# A nanobody against a KilA-N domain protein

The starting design was a 115-residue nanobody, seated against a largely helical surface of a KilA-N DNA-binding domain-containing protein from Rhodobacterales.

Target sequence: MSAAKFGRSVGLRDHGGFIALIEAGHVSAIRQKNPKTGRQQYWLSEEEIASFHGRFVTLTTLSNETGHHRNTLKSLLEASRVARFSQDDRDFGANFLREEAIAALQ

Starting nanobody: EVQLVESGGGLVQAGESLRLSCAASGSSSLFVIMGWYRQPPGKQREGVAAIYPGDVTEYAESVKGRFAISKANAKNTVYLQMNSLRPEDTAVYYCKVYDPSRAYWGQGTQVTVSS

The predicted pose of the binder on its target:
């Protein structure tokens, strides 16, 4: 799956979001030239996708997993002081460490 | 330990339909990807369909529009609806599921489509 398709499916923006996770080394992907456009793209294997879901949740994926509305989850995470995943004051959108987010919902 | 059991295979005529099921048992693991692969006679195993979180689906080009993947999370079960079957769909069909750590494979179910 392309990184652009995957990032959209989990509710992360391309720029400063899912692509930034890959470039910061938090997600493994294969860099590959698109033969149609000539632009570099990232591609994820099923193993890399499964690994992402083991480490992270987004508001989109957590909503699908729990059945809670996104706004409810946002409020619960804020009340428990669970911050967006970040590195060196960079965040990657509404992306959270799975263990922290799950713990906040108990 | 995780075990996957496929069912719903069999012998059908071209143009007919089958529904495959794959039930995961013996684990409370979170399955984040579920999919179907097939091995035609004398060929390598190939991907057929996958379902990802958020109900994002992918299909092999040869089955797109004819096959539909779905899941029942409460039952840890993935389904493959196979419509408008063709003789070239004849294969052993395997389910494959991922938890965050590894993949698990089913034992396979035979699908045979006669002309």
């Amino acid at each position: 799956m392309s990184a652009a398709k995957f990032g959209r499916s989990v509710g992360l923006r391309d720029h400063g979001g899912f692509i930034a996770l890959i470039e910061a080394g938090h997600v493994s992907a294969i860099r590959q030239k698109n033969p149609k456009t000539g632009r570099q793209q990232y591609w994820l294997s099923e193993e890399e996708i499964a690994s992402f879901h083991g480490r992270f949740v987004t508001l989109t994926t957590l909503s699908n997993e729990t059945g809670h509305h996104r706004n409810t989850l946002k409020s619960l995470l804020e009340a428990s002081r669970v911050a967006r995943f970040s590195q060196d004051d960079r965040d990657f959108g509404a992306n959270f460490l799975r263990e922290e987010a799950i713990a906040a919902l108990q | 330990e995780v075990q996957l059991v496929e069912s719903g295979g069999g012998l059908v005529q071209a143009g007919e339909s089958l529904r495959l099921s794959c039930a995961a048992s013996g684990s409370s693991s979170l399955f984040v990807i579920m999919g179907w692969y097939r091995q035609p006679p004398g060929k390598q195993r190939e991907g057929v369909a996958a379902i990802y979180p958020g109900d994002v689906t992918e299909y092999a080009e040869s089955v797109k529009g004819r096959f539909a993947i779905s899941k029942a999370n409460a039952k840890n079960t993935v389904y493959l609806q196979m419509n408008s079957l063709r003789p070239e769909d004849t294969a052993v069909y395997y389910c494959k599921v991922y938890d965050p750590s590894r993949a698990y494979w089913g034992q396979g179910t035979q699908v045979t489509v006669s002309s």

All structures and outcomes here were predicted by computation, and none was tested experimentally. Residues are numbered sequentially along each chain, not by an antibody scheme.

The nanobody's CDR1 residues Val32 and Ile33 lay along the target helix running through Glu46, Ile49, Ala50 and His53. Framework Tyr37 hydrogen-bonded to target Glu46, and CDR3 Lys96 formed a salt bridge with it. CDR2 reached toward the target's N-terminus, where binder Glu58 paired with Lys5. Each trial altered the best design so far, called the baseline.

## Trial 1: phenylalanine in place of Pro100

Binder Pro100, in CDR3, rested against target Gly54. With phenylalanine there, the nanobody was predicted to bind more tightly, and it became the baseline.

The ring reached target His53 and Arg98 as well as Gly54. Glycine leaves a helix surface exposed, and a broad, flat side chain probably covered it better. The gain came even though binder Tyr98 lost its hydrogen bonds to target Glu46 and Glu47.

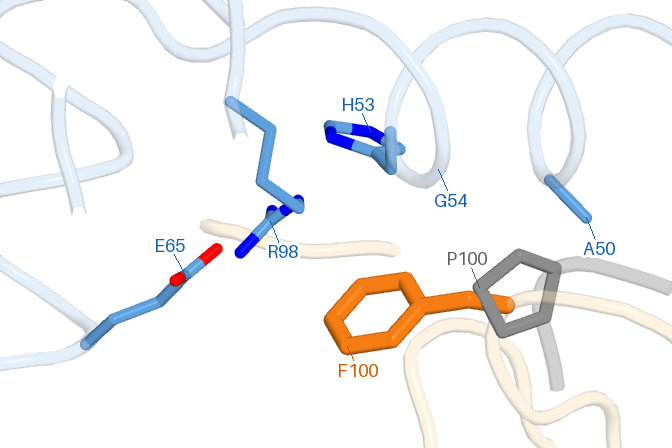
Phenylalanine (orange) in place of Pro100 (gray), with target residues in blue, including His53, Gly54 and Arg98. Here and below, any dashes link polar atoms that lie close in one sampled model; a bond that most other predictions lack is treated as absent in the text.

## Trial 2: histidine in place of Thr57

The backbone of binder Thr57, in CDR2, hydrogen-bonded to target Lys5. Histidine shifted predicted binding unfavorably and was not kept.

His57 only grazed Lys5, although binder Glu58 regained a salt bridge to that lysine that the baseline lacked. The β-branched threonine may have helped hold the backbone in position for its hydrogen bond.

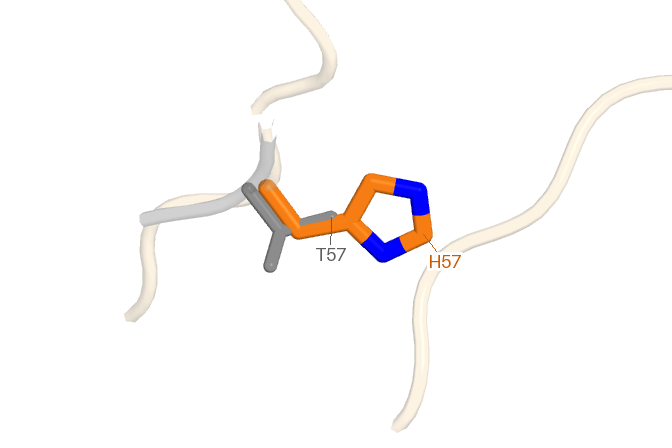
Histidine in place of Thr57, with no target residue near enough to be drawn.

## Trial 3: glutamate in place of Tyr98

Binder Tyr98, in CDR3, lay against target Glu46, Glu47 and Ala50. Glutamate sharply lowered predicted affinity, and the baseline stood.

The variant had no reliable binding pose. Repulsion was the likely cause, since the change brought a negative charge to a pair of target carboxylates.

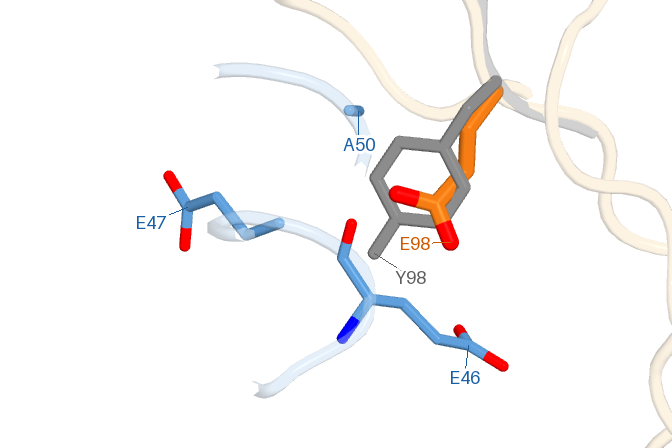
Glutamate in place of Tyr98, laid onto the earlier design's pose beside target Glu46, Glu47 and Ala50.

## Trial 4: valine in place of Glu58

In the baseline, binder Glu58 leaned on target Met1. The valine mutant was expected to bind far less avidly and was dropped.

It could not be placed on the target with confidence. Valine is short and uncharged, so it may have lost both the reach to Met1 and the attraction to nearby target Lys5.

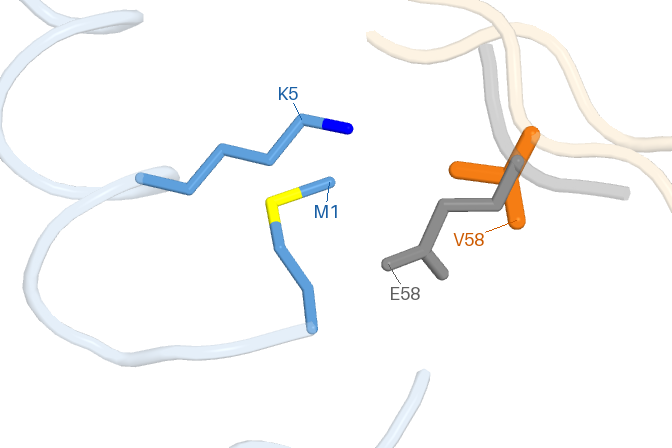
Valine in place of Glu58, with target Met1 and Lys5.

## Trial 5: proline in place of Gly54, histidine in place of Tyr98, glutamate in place of Asp99

Binder Gly54, in CDR2, brushed target Asn64. In CDR3, Tyr98 covered target Glu46, Glu47 and Ala50, and Asp99 skimmed Ala50. The triple variant was modelled as binding about as tightly as the baseline, which was retained.

Pro54 met target Thr60 and Asn64, His98 preserved the tyrosine's packing and hydrogen-bonded to Glu46, and Glu99 made no lasting contact. Binder Thr57 lost its backbone hydrogen bond, so gains and losses may have cancelled.

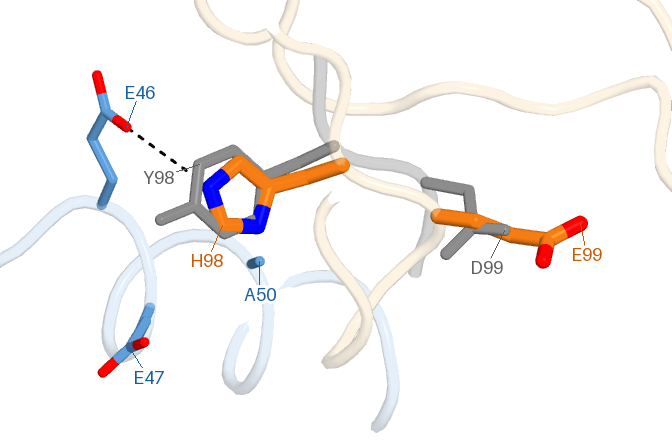
Histidine in place of Tyr98 and glutamate in place of Asp99, near target Glu46, Glu47 and Ala50.

## Trial 6: leucine in place of Glu58

This change again removed the binder glutamate that touched target Met1. Leucine shifted predicted binding very unfavorably and was discarded.

No dependable pose emerged. Because a longer hydrophobic side chain fared as poorly as valine, the carboxylate probably mattered, even though its salt bridge to target Lys5 appeared in only some models.

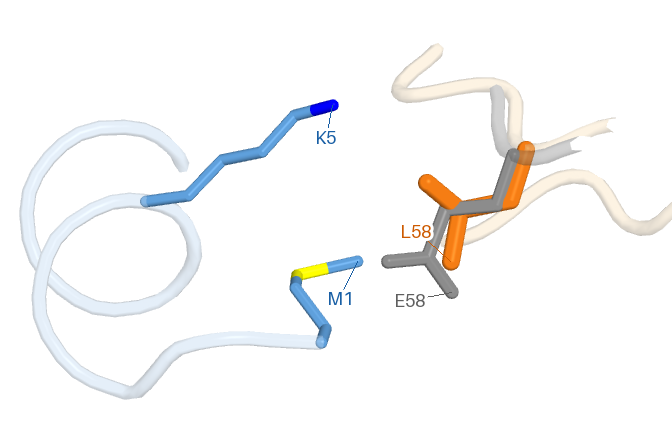
Leucine in place of Glu58, with target Met1 and Lys5.

## Trial 7: glycine in place of Tyr52, serine in place of Gly54, tryptophan in place of Phe100

Binder Tyr52, in CDR2, contacted target Met1, Glu46 and Ile49, while binder Gly54 hardly reached Asn64. Phe100 covered target His53, Gly54 and Arg98. Together the changes greatly lowered predicted affinity, and none was kept.

The variant's placement was uncertain. Removing the tyrosine ring could have left a cavity, but the trial did not separate that effect from those of serine and tryptophan.

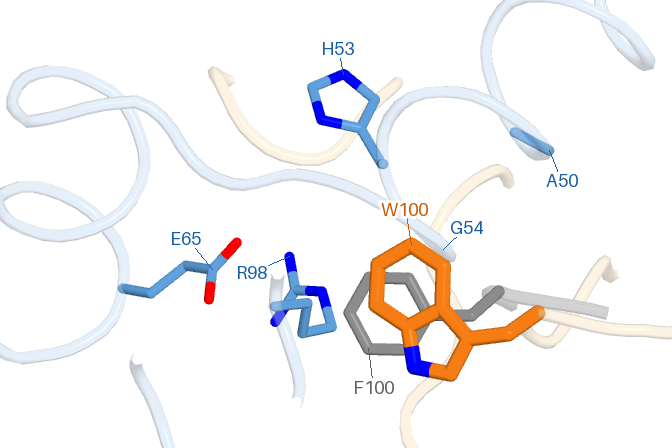
Tryptophan in place of Phe100, with target residues including His53, Gly54 and Arg98.

## Trial 8: leucine in place of Gly54, asparagine in place of Tyr98, methionine in place of Asp99

Binder Gly54 and Asp99 made only glancing contact with target Asn64 and Ala50, respectively, while Tyr98 sat against Glu46, Glu47 and Ala50. This mutant was expected to bind more avidly, and all three changes were carried forward.

Leu54 packed against target Thr60 and Asn64, Asn98 hydrogen-bonded to Glu46, and Met99 just brushed Ala50. Binder Lys96 extended its salt bridging to target Glu47, while Val32 moved from target Ala50 to His53. Added packing and less negative charge near the glutamates may both have helped, but no single change could be credited.

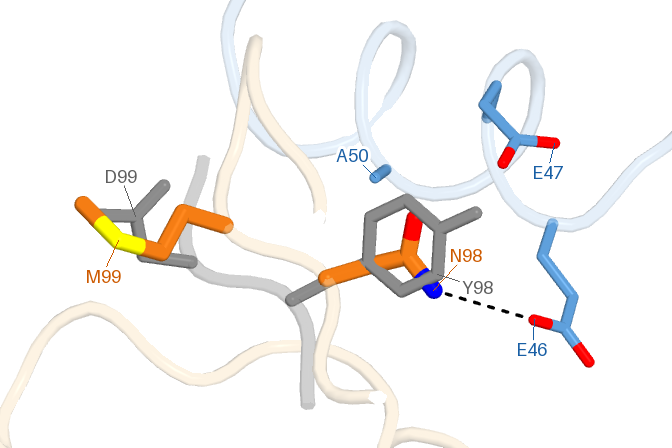
Asparagine in place of Tyr98 and methionine in place of Asp99, near target Glu46, Glu47 and Ala50.

## Trial 9: isoleucine in place of Val32

Binder Val32, in CDR1, touched target His53. Isoleucine gave about the same predicted affinity as the baseline, so valine stayed.

Ile32 reached target Ala50 as well. The site apparently accepted either branched side chain, with little to gain from an extra carbon.

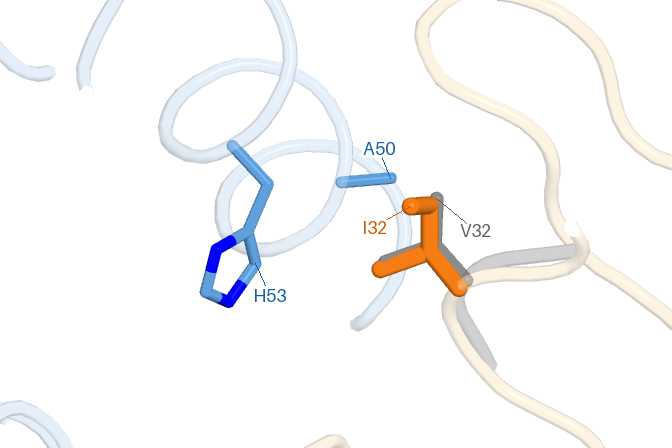
Isoleucine in place of Val32, with target Ala50 and His53.

## Trial 10: histidine in place of Tyr52, glutamate in place of Lys96, alanine in place of Phe100

Binder Tyr52 lay on target Met1, Glu46 and Ile49, and Lys96 paired with Glu46 and Glu47. Phe100 covered target His53, Gly54 and Arg98, with a backbone hydrogen bond to Ser51. The combination shifted predicted binding strongly for the worse and was set aside.

No credible pose was found. Reversing the charge at position 96 plausibly turned attraction into repulsion, though the smaller side chains at 52 and 100 could also have contributed.

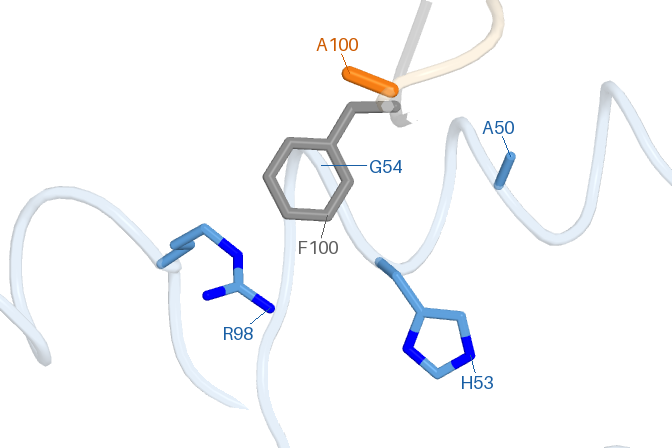
Alanine in place of Phe100, laid onto the earlier design's pose near target His53, Gly54 and Arg98.

## Trial 11: aspartate in place of Ala50

The binder's own Ala50, in CDR2, made slight contact with target Glu46. Aspartate lowered predicted affinity steeply and was not adopted.

Its carboxylate sat close to that of Glu46. The like charges probably repelled, and a restored salt bridge between binder Glu58 and target Lys5 did not compensate.

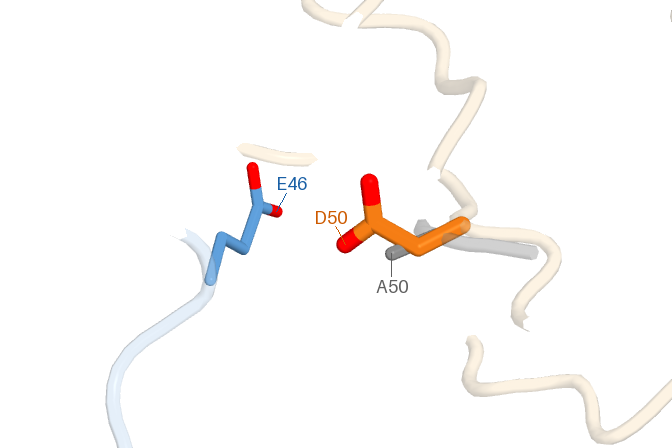
Aspartate in place of binder Ala50, with target Glu46.

## Trial 12: phenylalanine in place of Tyr52, tyrosine in place of Glu58, arginine in place of Phe100

Binder Tyr52 and Glu58 both touched target Met1, with Tyr52 also meeting Glu46 and Ile49. Phe100 lay over target His53, Gly54 and Arg98. The mutant was expected to bind much less avidly, and the baseline held.

It had no well-defined pose. Losing Glu58 had been costly before, and arginine may have been repelled by target Arg98, but the individual effects remained unresolved.

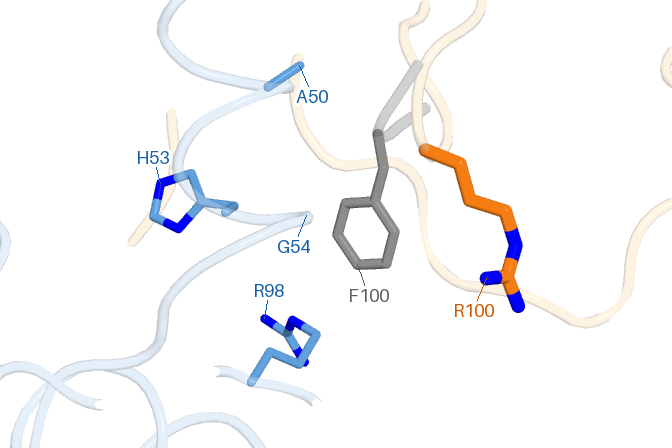
Arginine in place of Phe100, laid onto the earlier design's pose near target His53, Gly54 and Arg98.

## Trial 13: aspartate in place of Ser101

Binder Ser101, in CDR3, had no consistent contact with the target. With aspartate, the nanobody was predicted to bind more tightly, and it became the baseline.

Asp101 made no stable contact either, although binder Val32 again packed against target Ala50. The contacts did not clearly explain the gain; an effect on loop shape was one possibility.

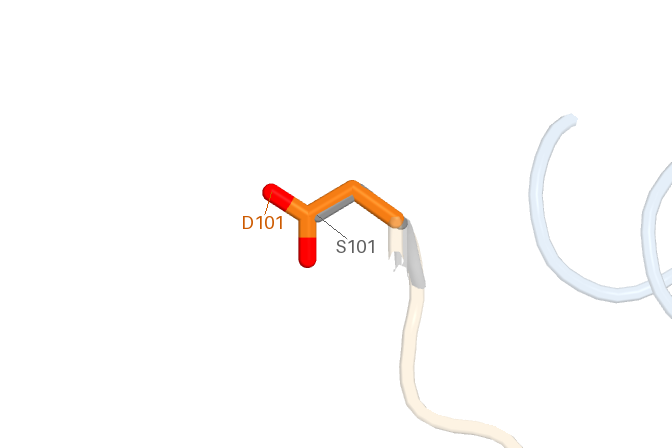
Aspartate in place of Ser101, with no target residue near enough to be drawn.

## Trial 14: valine in place of Phe100

Binder Phe100 spanned target His53, Gly54 and Arg98. Valine moved predicted binding in an unfavorable direction, so phenylalanine remained.

Val100 touched only Gly54, as the original proline had. This suggested that the ring's value lay in reaching His53 and Arg98.

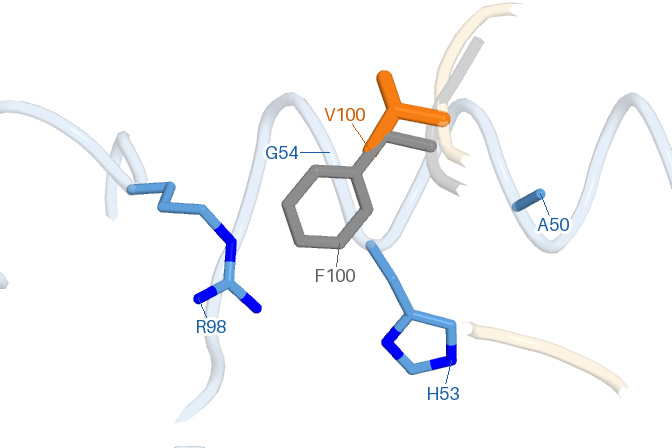
Valine in place of Phe100, with target residues including His53, Gly54 and Arg98.

## Trial 15: glycine in place of Pro53

Binder Pro53, in CDR2, rested on target His53. Glycine greatly reduced predicted affinity and was not retained.

The model gave no trustworthy pose. Exchanging the most constrained residue for the most flexible probably loosened the loop, besides removing the ring that met the histidine.

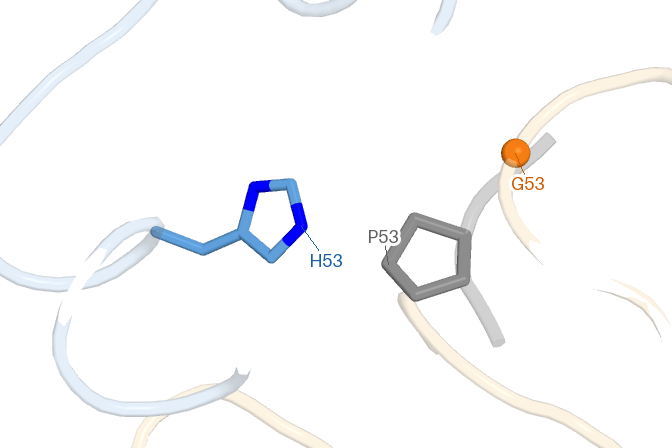
Glycine in place of Pro53, with target His53.

## Trial 16: tryptophan in place of Pro53, glutamine in place of Val56, serine in place of Phe100

Binder Pro53 and Phe100 both touched target His53, and Phe100 also met Gly54 and Arg98. Val56, in CDR2, grazed target Met1, Lys5 and Ser9. The mutant was expected to bind far less avidly and was not taken forward.

No confident placement was obtained. Losing the proline and the phenylalanine ring could each have hurt, as the single changes suggested, while glutamine's effect was unknown.

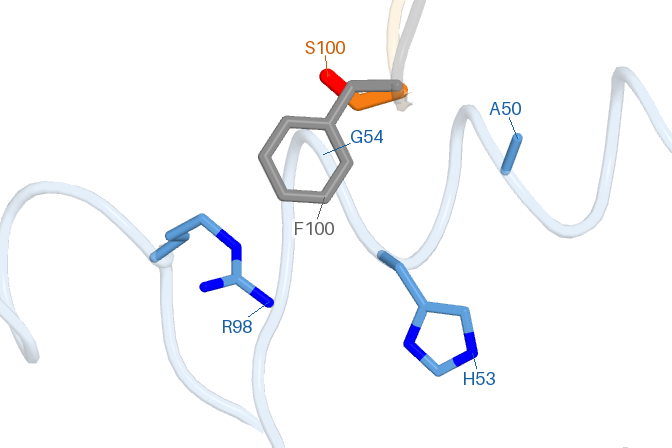
Serine in place of Phe100, with target residues including His53, Gly54 and Arg98.

## The final design

The best design came from trial 13 and carried Leu54, Asn98, Met99, Phe100 and Asp101. It had a confidently modelled interface and was predicted to bind far better than the start.

Final nanobody: EVQLVESGGGLVQAGESLRLSCAASGSSSLFVIMGWYRQPPGKQREGVAAIYPLDVTEYAESVKGRFAISKANAKNTVYLQMNSLRPEDTAVYYCKVNMFDRAYWGQGTQVTVSS

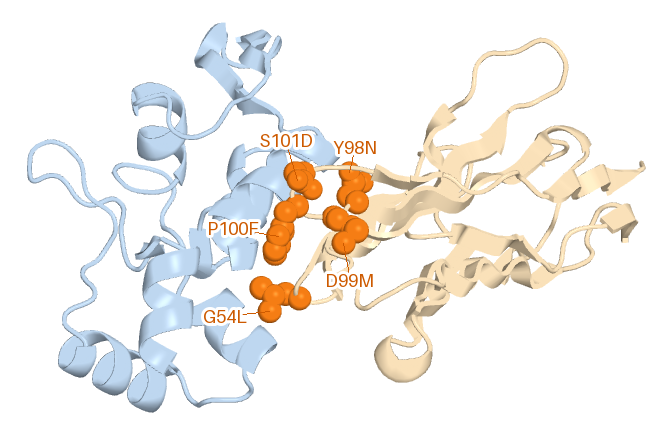
The final complex, with the target pale blue, the binder pale orange and the side chains that differ from the start as orange spheres.

## What the target wanted from a binder

Around target Glu46 and Glu47, the predictions favored positive charge and hydrogen-bond donors, supplied by binder Lys96, Tyr37 and Asn98. Acidic side chains at binder positions 50 and 98 were strongly disfavored.

Over target His53, Gly54 and Arg98, they favored phenylalanine at binder position 100 above proline or valine. Binder Pro53 suited the contact with His53, and position 32 accepted valine or isoleucine. Binder Ile33 and Tyr52 covered target Ile49, and Leu54 reached Thr60 and Asn64, although none of these was tested alone. Asp101 was favored without a direct contact.

Near target Met1 and Lys5, the predictions favored keeping binder Thr57 and Glu58. The changes to avoid were a hydrophobic replacement for Glu58, glycine in place of Pro53, a small side chain at position 100, and negative charge facing the target's glutamates.